An arginine with an aspartate and a lysine nearby marks a charged patch on 5-hydroxyisourate hydrolase, the target against which a nanobody was varied. All structures and outcomes described here were computed, and none was tested by experiment.

The target sequence was: MSTSSTASVSTHILDTSIGRPAPGVPVSLSARGGAGWTELGTSATDTDGRCKDLPALPEGTTHVRLGFDTEAYLSAHRDSGAFFPEVTVTFAVVPGEHYHVPLLLNPFGYSVYRGS

The starting binder, numbered sequentially rather than by an antibody convention, was: EVQLVESGGGVVQPGGSLRLSCAASGFRYPSEEEYWYRQAAGIERELIASILVGDITYYADSVKGRFTISRDNSENTMYLQMNSLRAEDTGLYYCVKYEYWSGPAADYIDEKHWGQGTLVTVSS

The two are predicted to dock like this:
Amino acid sequence: MSTSSTASVSTHILDTSIGRPAPGVPVSLSARGGAGWTELGTSATDTDGRCKDLPALPEGTTHVRLGFDTEAYLSAHRDSGAFFPEVTVTFAVVPGEHYHVPLLLNPFGYSVYRGS
Amino acid sequence: EVQLVESGGGVVQPGGSLRLSCAASGFRYPSEEEYWYRQAAGIERELIASILVGDITYYADSVKGRFTISRDNSENTMYLQMNSLRAEDTGLYYCVKYEYWSGPAADYIDEKHWGQGTLVTVSS
Repeated sequence: MSTSSTASVSTHILDTSIGRPAPGVPVSLSARGGAGWTELGTSATDTDGRCKDLPALPEGTTHVRLGFDTEAYLSAHRDSGAFFPEVTVTFAVVPGEHYHVPLLLNPFGYSVYRGS
Repeated sequence: EVQLVESGGGVVQPGGSLRLSCAASGFRYPSEEEYWYRQAAGIERELIASILVGDITYYADSVKGRFTISRDNSENTMYLQMNSLRAEDTGLYYCVKYEYWSGPAADYIDEKHWGQGTLVTVSS
């Protein structure tokens, strides 16, 4: 029997312009359960582009928001600048489930999906 | 336990072809993030090909047009077709697959798996 009663979230970033992970991108997590949004904390992608240390969600959370601070990463490609200085993704959650929600990022596009 | 086993390496003349396979076992679901790396003696490991969700593929400039990555999820096997091989393609070729999925929190996995490598030697 699972003892987890809250949802949890992880993510990773892949840079699709070069087909490899995007390290060092700050990631924030916010939660909503009734009153507006509460920011829970911030982490960053590691050398594999993973962010696995996001804060636990409070009980009663129904929606979460991942905020990807992409400005510095994308600005390293001088010619394109940072057209997406940030990317935010909001999705619904239910207790007891883990949500792995990657970001596929390039200078002028992105895609988000829920991992299997 | 997840295991990755590469095969198909060998000795080939310049201009030749080889097809590498990476057979996986122990995955609950097929991986959506898979890579081939290679490493020549004395240099850093190089990412040469990626196959991502939706079968989106990417290649390093050094192999683009000559190598093709593919996968057969019903067999949990990834492939690298290498054509027009050159001496600088010599090295140990590794497959990498990430294991991740959403689901019951007690069962969640997000892990990186490496194969042991298969040797490719291109020599006249």

The first candidate changed binder tyrosine 98 to tryptophan, in CDR3, and outperformed the starting design in silico. Tyr98 had rested against target Asp48 and Arg50 and hydrogen-bonded to the aspartate. Tryptophan gave up the bond but kept both neighbours, which its broader ring may have covered more effectively. The mutation was carried forward.

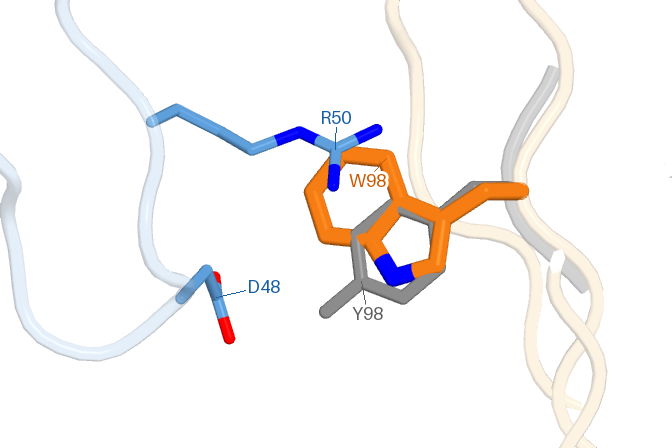
Tyrosine 98 (gray) to tryptophan (orange), with target Asp48 and Arg50 in blue. Only one of the repeated predictions is pictured each time, with dashes for its possible hydrogen bonds; some don't hold up in repeat predictions, and the text doesn't count them.

With glutamate 32 changed to threonine in CDR1, the binder was predicted to bind worse than the best design so far. Glu32 had only grazed target Tyr113, Gly115 and Ser116, and the shorter threonine made no lasting contact. Binder Tyr29 also left Ser116, suggesting a looser hold on the target's C-terminus.

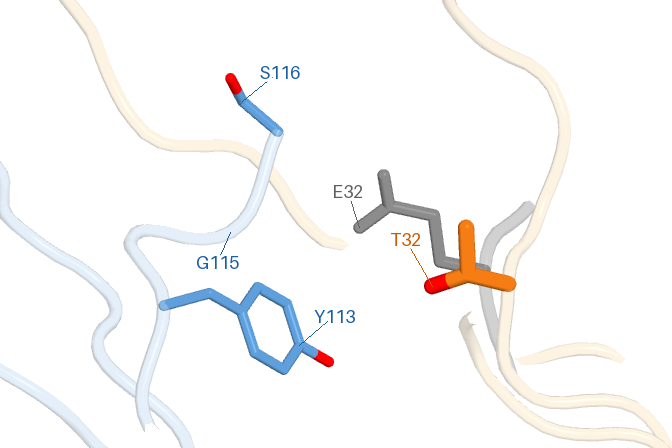
Glutamate 32 to threonine, with target Tyr113, Gly115 and Ser116.

Mutating aspartate 110 to glutamine in CDR3 gave a candidate that greatly underperformed in silico. Asp110 had formed a salt bridge with target Arg50 and lain against target His100. The variant could not be placed reliably, plausibly because a neutral amide cannot replace that charge pairing.

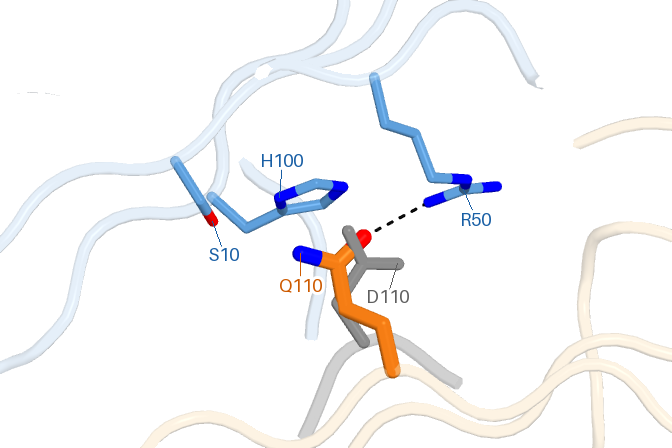
Aspartate 110 to glutamine, with target Ser10, Arg50 and His100.

Two CDR3 mutations, tyrosine 100 to proline and alanine 105 to serine, together made predicted binding much worse. Tyr100 had contacted target His12, His100 and Gly115 and hydrogen-bonded to Tyr113, while the backbone of binder Ala105 had paired with that of target Gly96. No dependable complex emerged. Proline removes the aromatic ring and constrains the loop, but its effect could not be separated from that of serine.

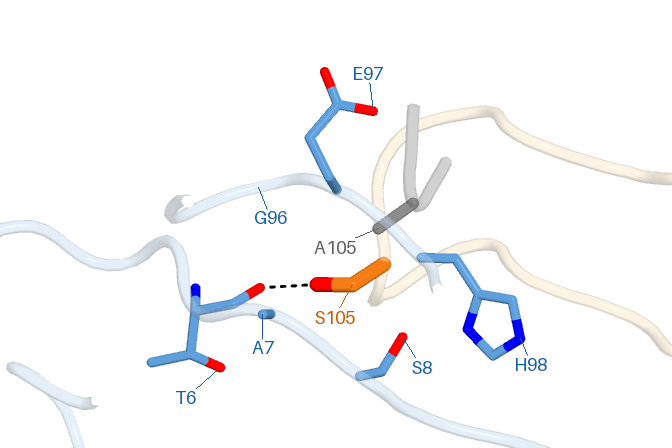
Alanine 105 to serine, with target Thr6 to Ser8 and Gly96 to His98.

The candidate changing tyrosine 35 to phenylalanine in CDR1 underperformed by a wide margin in silico. Tyr35 had brushed target Leu14, Gly19 and Pro21, whereas phenylalanine held no steady contact. Binder Glu33 gained a hydrogen bond to target Tyr113 but lost its salt bridge to Arg50, and binder Tyr29 and Ser50 lost packing. The hydroxyl may therefore have helped to position its neighbours.

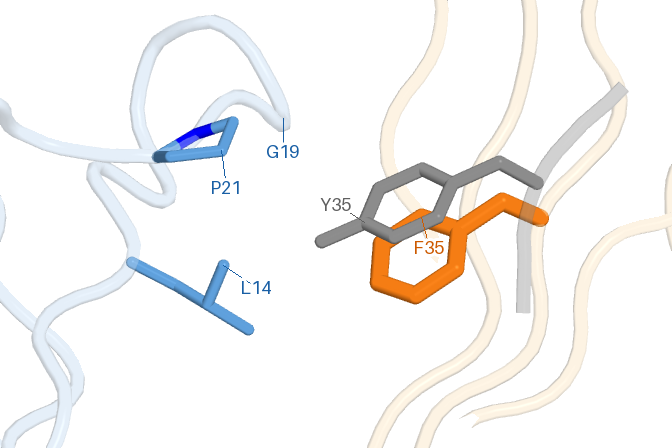
Tyrosine 35 to phenylalanine, with target Leu14, Gly19 and Pro21.

When binder tryptophan 98 was mutated to glutamine, much worse binding was predicted. A hydrogen bond to target Arg50 replaced the ring's packing against Asp48 and Arg50, and the nanobody shifted. Binder Glu33 lost its contacts with target Leu14 and Arg50. New interactions, including a salt bridge from binder Glu44 to target Arg20, apparently did not compensate.

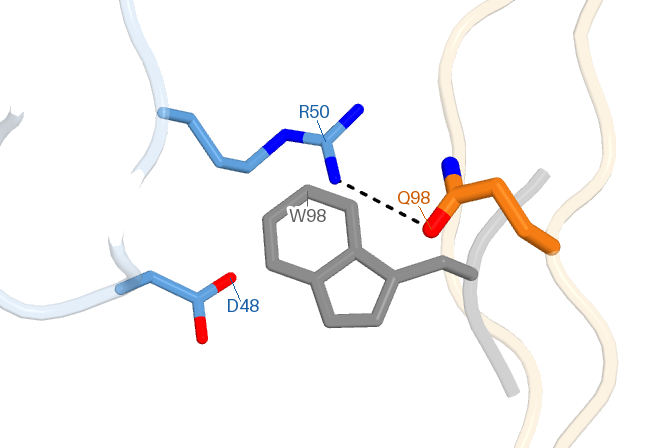
Tryptophan 98 to glutamine, with target Asp48 and Arg50.

Combining tyrosine 58 to tryptophan in CDR2 with proline 104 to glycine in CDR3 produced a candidate that outperformed the best design so far in silico. Tyr58 had lain along target Ser17, Ile18 and Gly19; tryptophan stayed against the latter two and hydrogen-bonded to the Ser17 backbone. Gly104, like proline, only skimmed target Gly96 to His98, but its flexibility may have let the loop resettle. Binder Tyr100 exchanged target His12 and Tyr113 for His98 and Ser116, and binder Ala105 reached target Ala7. Neither mutation could be credited alone, and both were kept.

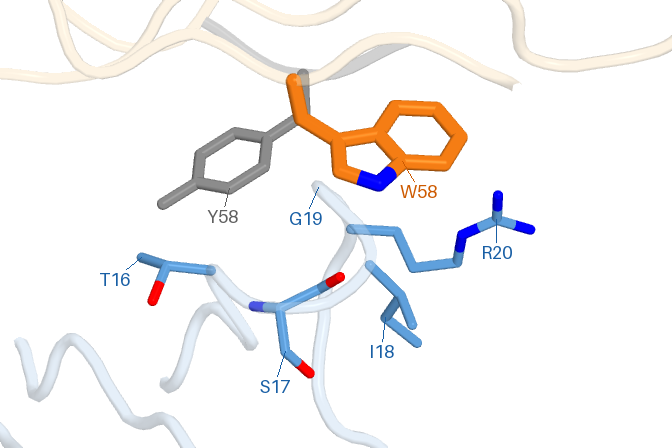
Tyrosine 58 to tryptophan, with target Thr16 to Arg20.

Tryptophan 98 to arginine, paired with lysine 112 to alanine in CDR3, was predicted to bind far worse. Arg98 formed a salt bridge with target Asp48, but alanine abolished the one Lys112 had made there. The arginine also brought positive charge close to target Arg50 and Lys52. Repulsion, the missing ring and the loss of the lysine could each have contributed.

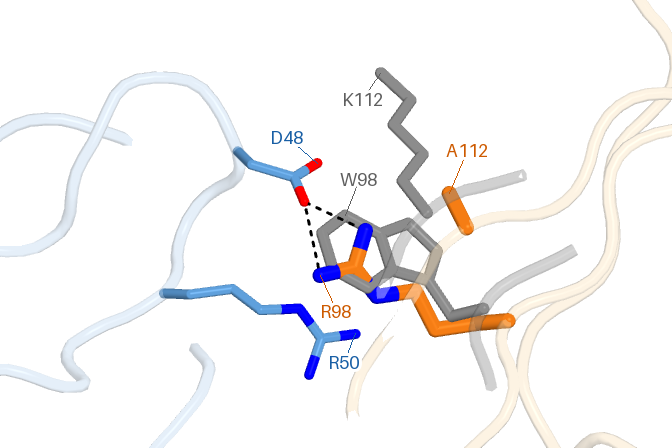
Tryptophan 98 to arginine and lysine 112 to alanine, with target Asp48 and Arg50.

Returning binder tryptophan 98 to tyrosine underperformed in silico. Tyrosine regained the hydrogen bond to target Asp48 and stayed against Arg50, but no longer packed against the aspartate. As in the first candidate, broad coverage seemed to be worth more than that bond.

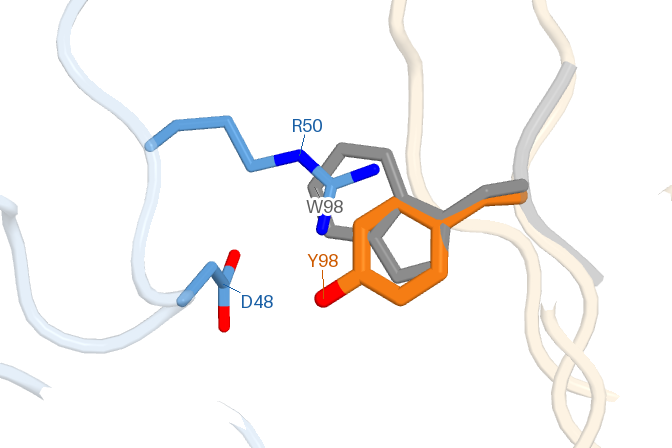
Tryptophan 98 to tyrosine, with target Asp48 and Arg50.

For glutamate 33 to methionine, in CDR1, the prediction was of far worse binding. Glu33 had leaned on target Leu14 while forming a salt bridge with Arg50, and the variant had no trustworthy docked arrangement. Methionine could in principle suit the leucine, so the missing charge was the likelier cause.

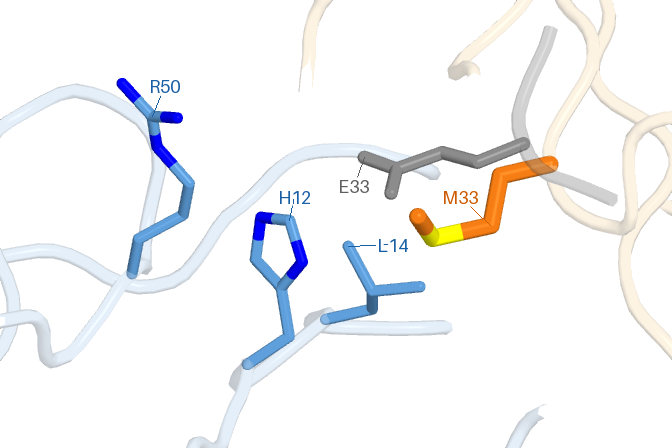
Glutamate 33 to methionine, with target His12, Leu14 and Arg50.

A change of serine 50 to histidine in CDR2 underperformed severely in silico. The serine had sat against target Gly19 and hydrogen-bonded to its backbone. A glycine allows a close approach that probably left too little room for an imidazole ring, although no reliable complex was obtained to confirm this.

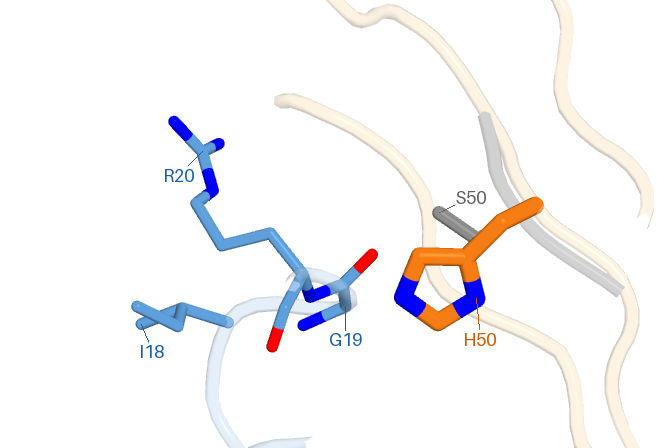
Serine 50 to histidine, laid onto the earlier design's pose, with target Ile18, Gly19 and Arg20.

The binder carrying both tryptophan 98 to tyrosine and glycine 104 to serine was predicted to bind much worse. Tyr98 retained only target Arg50, and Ser104 remained as peripheral as glycine. Binder Tyr100 moved from target His98 and Ser116 back to His12, and binder Ala105 lost target Ala7. Because the tyrosine mutation alone had cost less, serine appeared to add to the penalty, perhaps by altering the loop's shape.

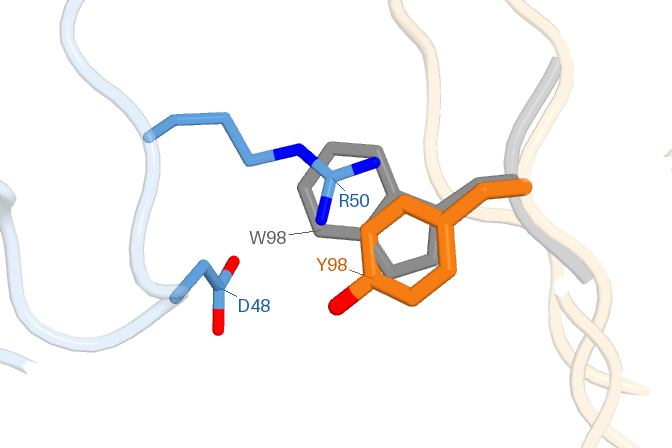
Tryptophan 98 to tyrosine in the double mutant, with target Asp48 and Arg50.

Introducing tryptophan 98 to glutamate alongside alanine 105 to glutamine caused the binder to underperform markedly in silico. Glu98 made a salt bridge with target Arg50 but lacked the ring's packing. Gln105 merely grazed target Ser8, whereas alanine had nestled against Ala7 and Gly96 and used its backbone to bond to Ser8 and Gly96. Binder Tyr100 and Tyr108 also lost target His98. Either mutation might have been responsible.

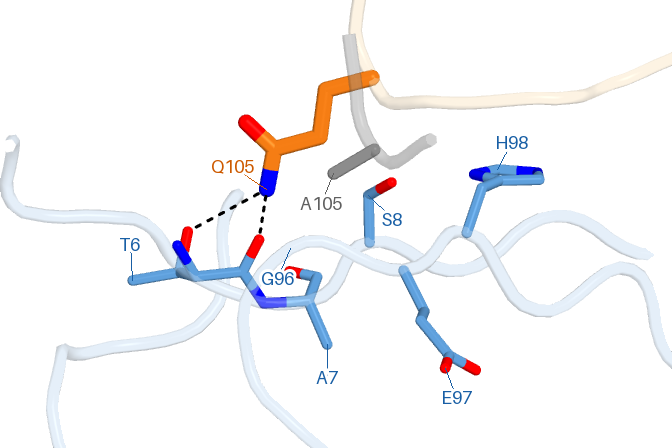
Alanine 105 to glutamine, with target Thr6 to Ser8 and Gly96 to His98.

After mutation of tyrosine 108 to alanine in CDR3, predicted binding was far worse. Alanine still touched target His98, as tyrosine had, but binder Tyr100 lost target His98 and Ser116, and binder Ala105 lost target Ala7. The large ring may have braced the surrounding loop.

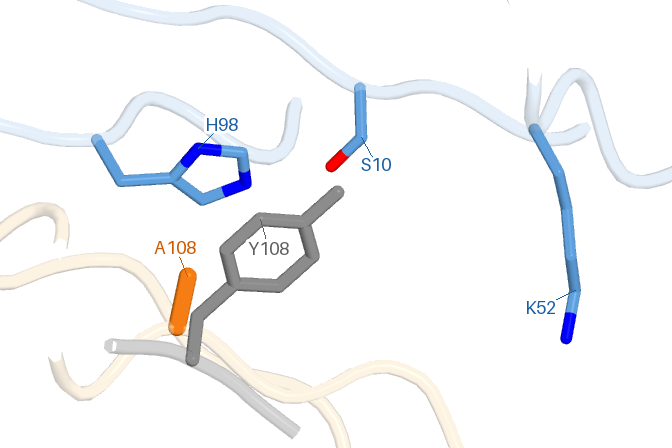
Tyrosine 108 to alanine, with target Ser10, Lys52 and His98.

Binder tryptophan 58 to tyrosine, together with tryptophan 98 to aspartate, greatly underperformed in silico. These mutations removed the indole lying along target Ser17 to Gly19 and the one covering Asp48 and Arg50. Aspartate might also have been repelled by target Asp48, but the complex was too uncertain to distinguish these causes.

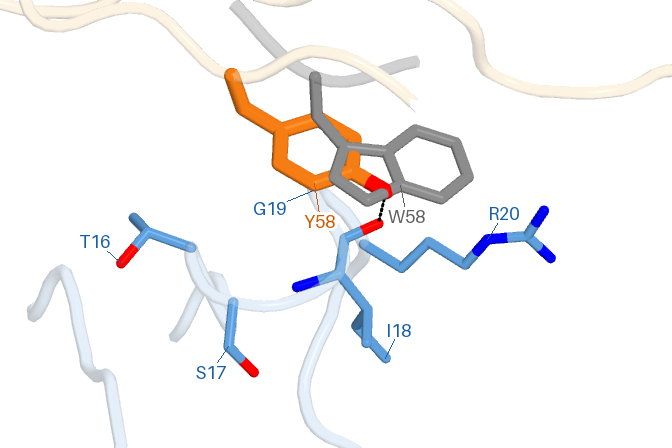
Tryptophan 58 to tyrosine, with target Thr16 to Arg20.

The candidate changing leucine 52 to phenylalanine in CDR2 was predicted to bind better than the best design so far. Leucine had contacted only target Leu14, while phenylalanine also reached Thr16 and Gly19, presumably filling that surface more completely. Target Ser116 additionally gained packing from binder Tyr29 and a hydrogen bond from binder Glu32. The mutation was retained.

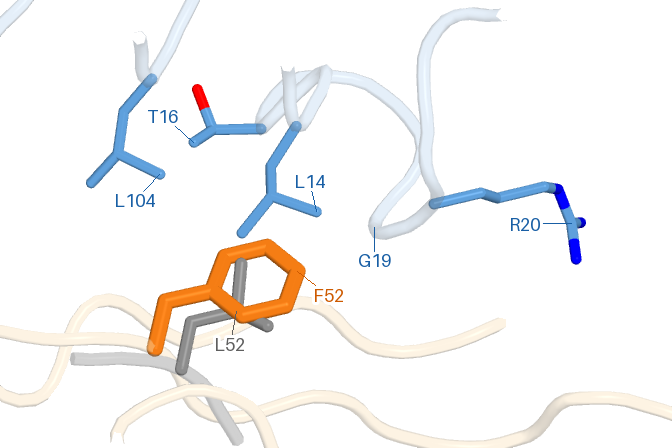
Leucine 52 to phenylalanine, with target Leu14, Thr16, Gly19, Arg20 and Leu104.

The best design overall carried Phe52, Trp58, Trp98 and Gly104, and was predicted to bind far better than the starting nanobody.

Its sequence was: EVQLVESGGGVVQPGGSLRLSCAASGFRYPSEEEYWYRQAAGIERELIASIFVGDITWYADSVKGRFTISRDNSENTMYLQMNSLRAEDTGLYYCVKWEYWSGGAADYIDEKHWGQGTLVTVSS

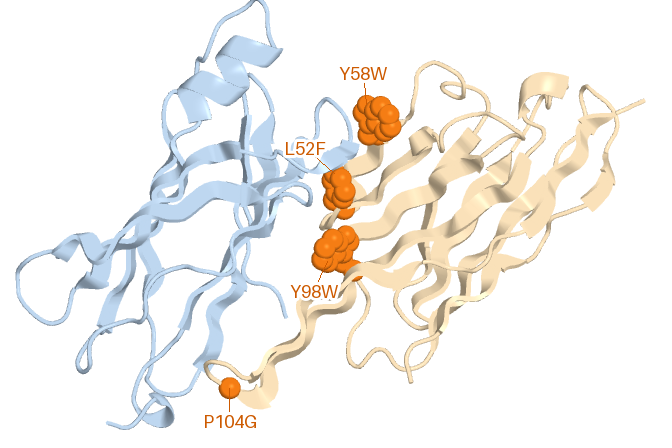
The final complex, with the target in pale blue, the binder in pale orange and side chains differing from the start as orange spheres.

Taken together, the predictions favored a binder that met target Arg50 with acidic side chains at positions 33 and 110 and covered both Arg50 and Asp48 with tryptophan at position 98, while binder Lys112 paired with the aspartate. Along target Leu14 to Gly19, they favored large aromatic residues at binder positions 52 and 58, a small hydrogen-bonding serine at 50 and tyrosine at 35. Near target Gly96 to His100, the preferred CDR3 had tyrosine at 108 and glycine at 104, along with Tyr100 and a compact Ala105, although these last two were varied only in double mutants. The predictions argued against neutralizing the partners of Arg50, shrinking the rings at binder positions 98 and 108, or adding bulk at binder position 50. They also cautioned against treating binder Glu32 and Tyr35 as dispensable because their direct contacts had looked faint.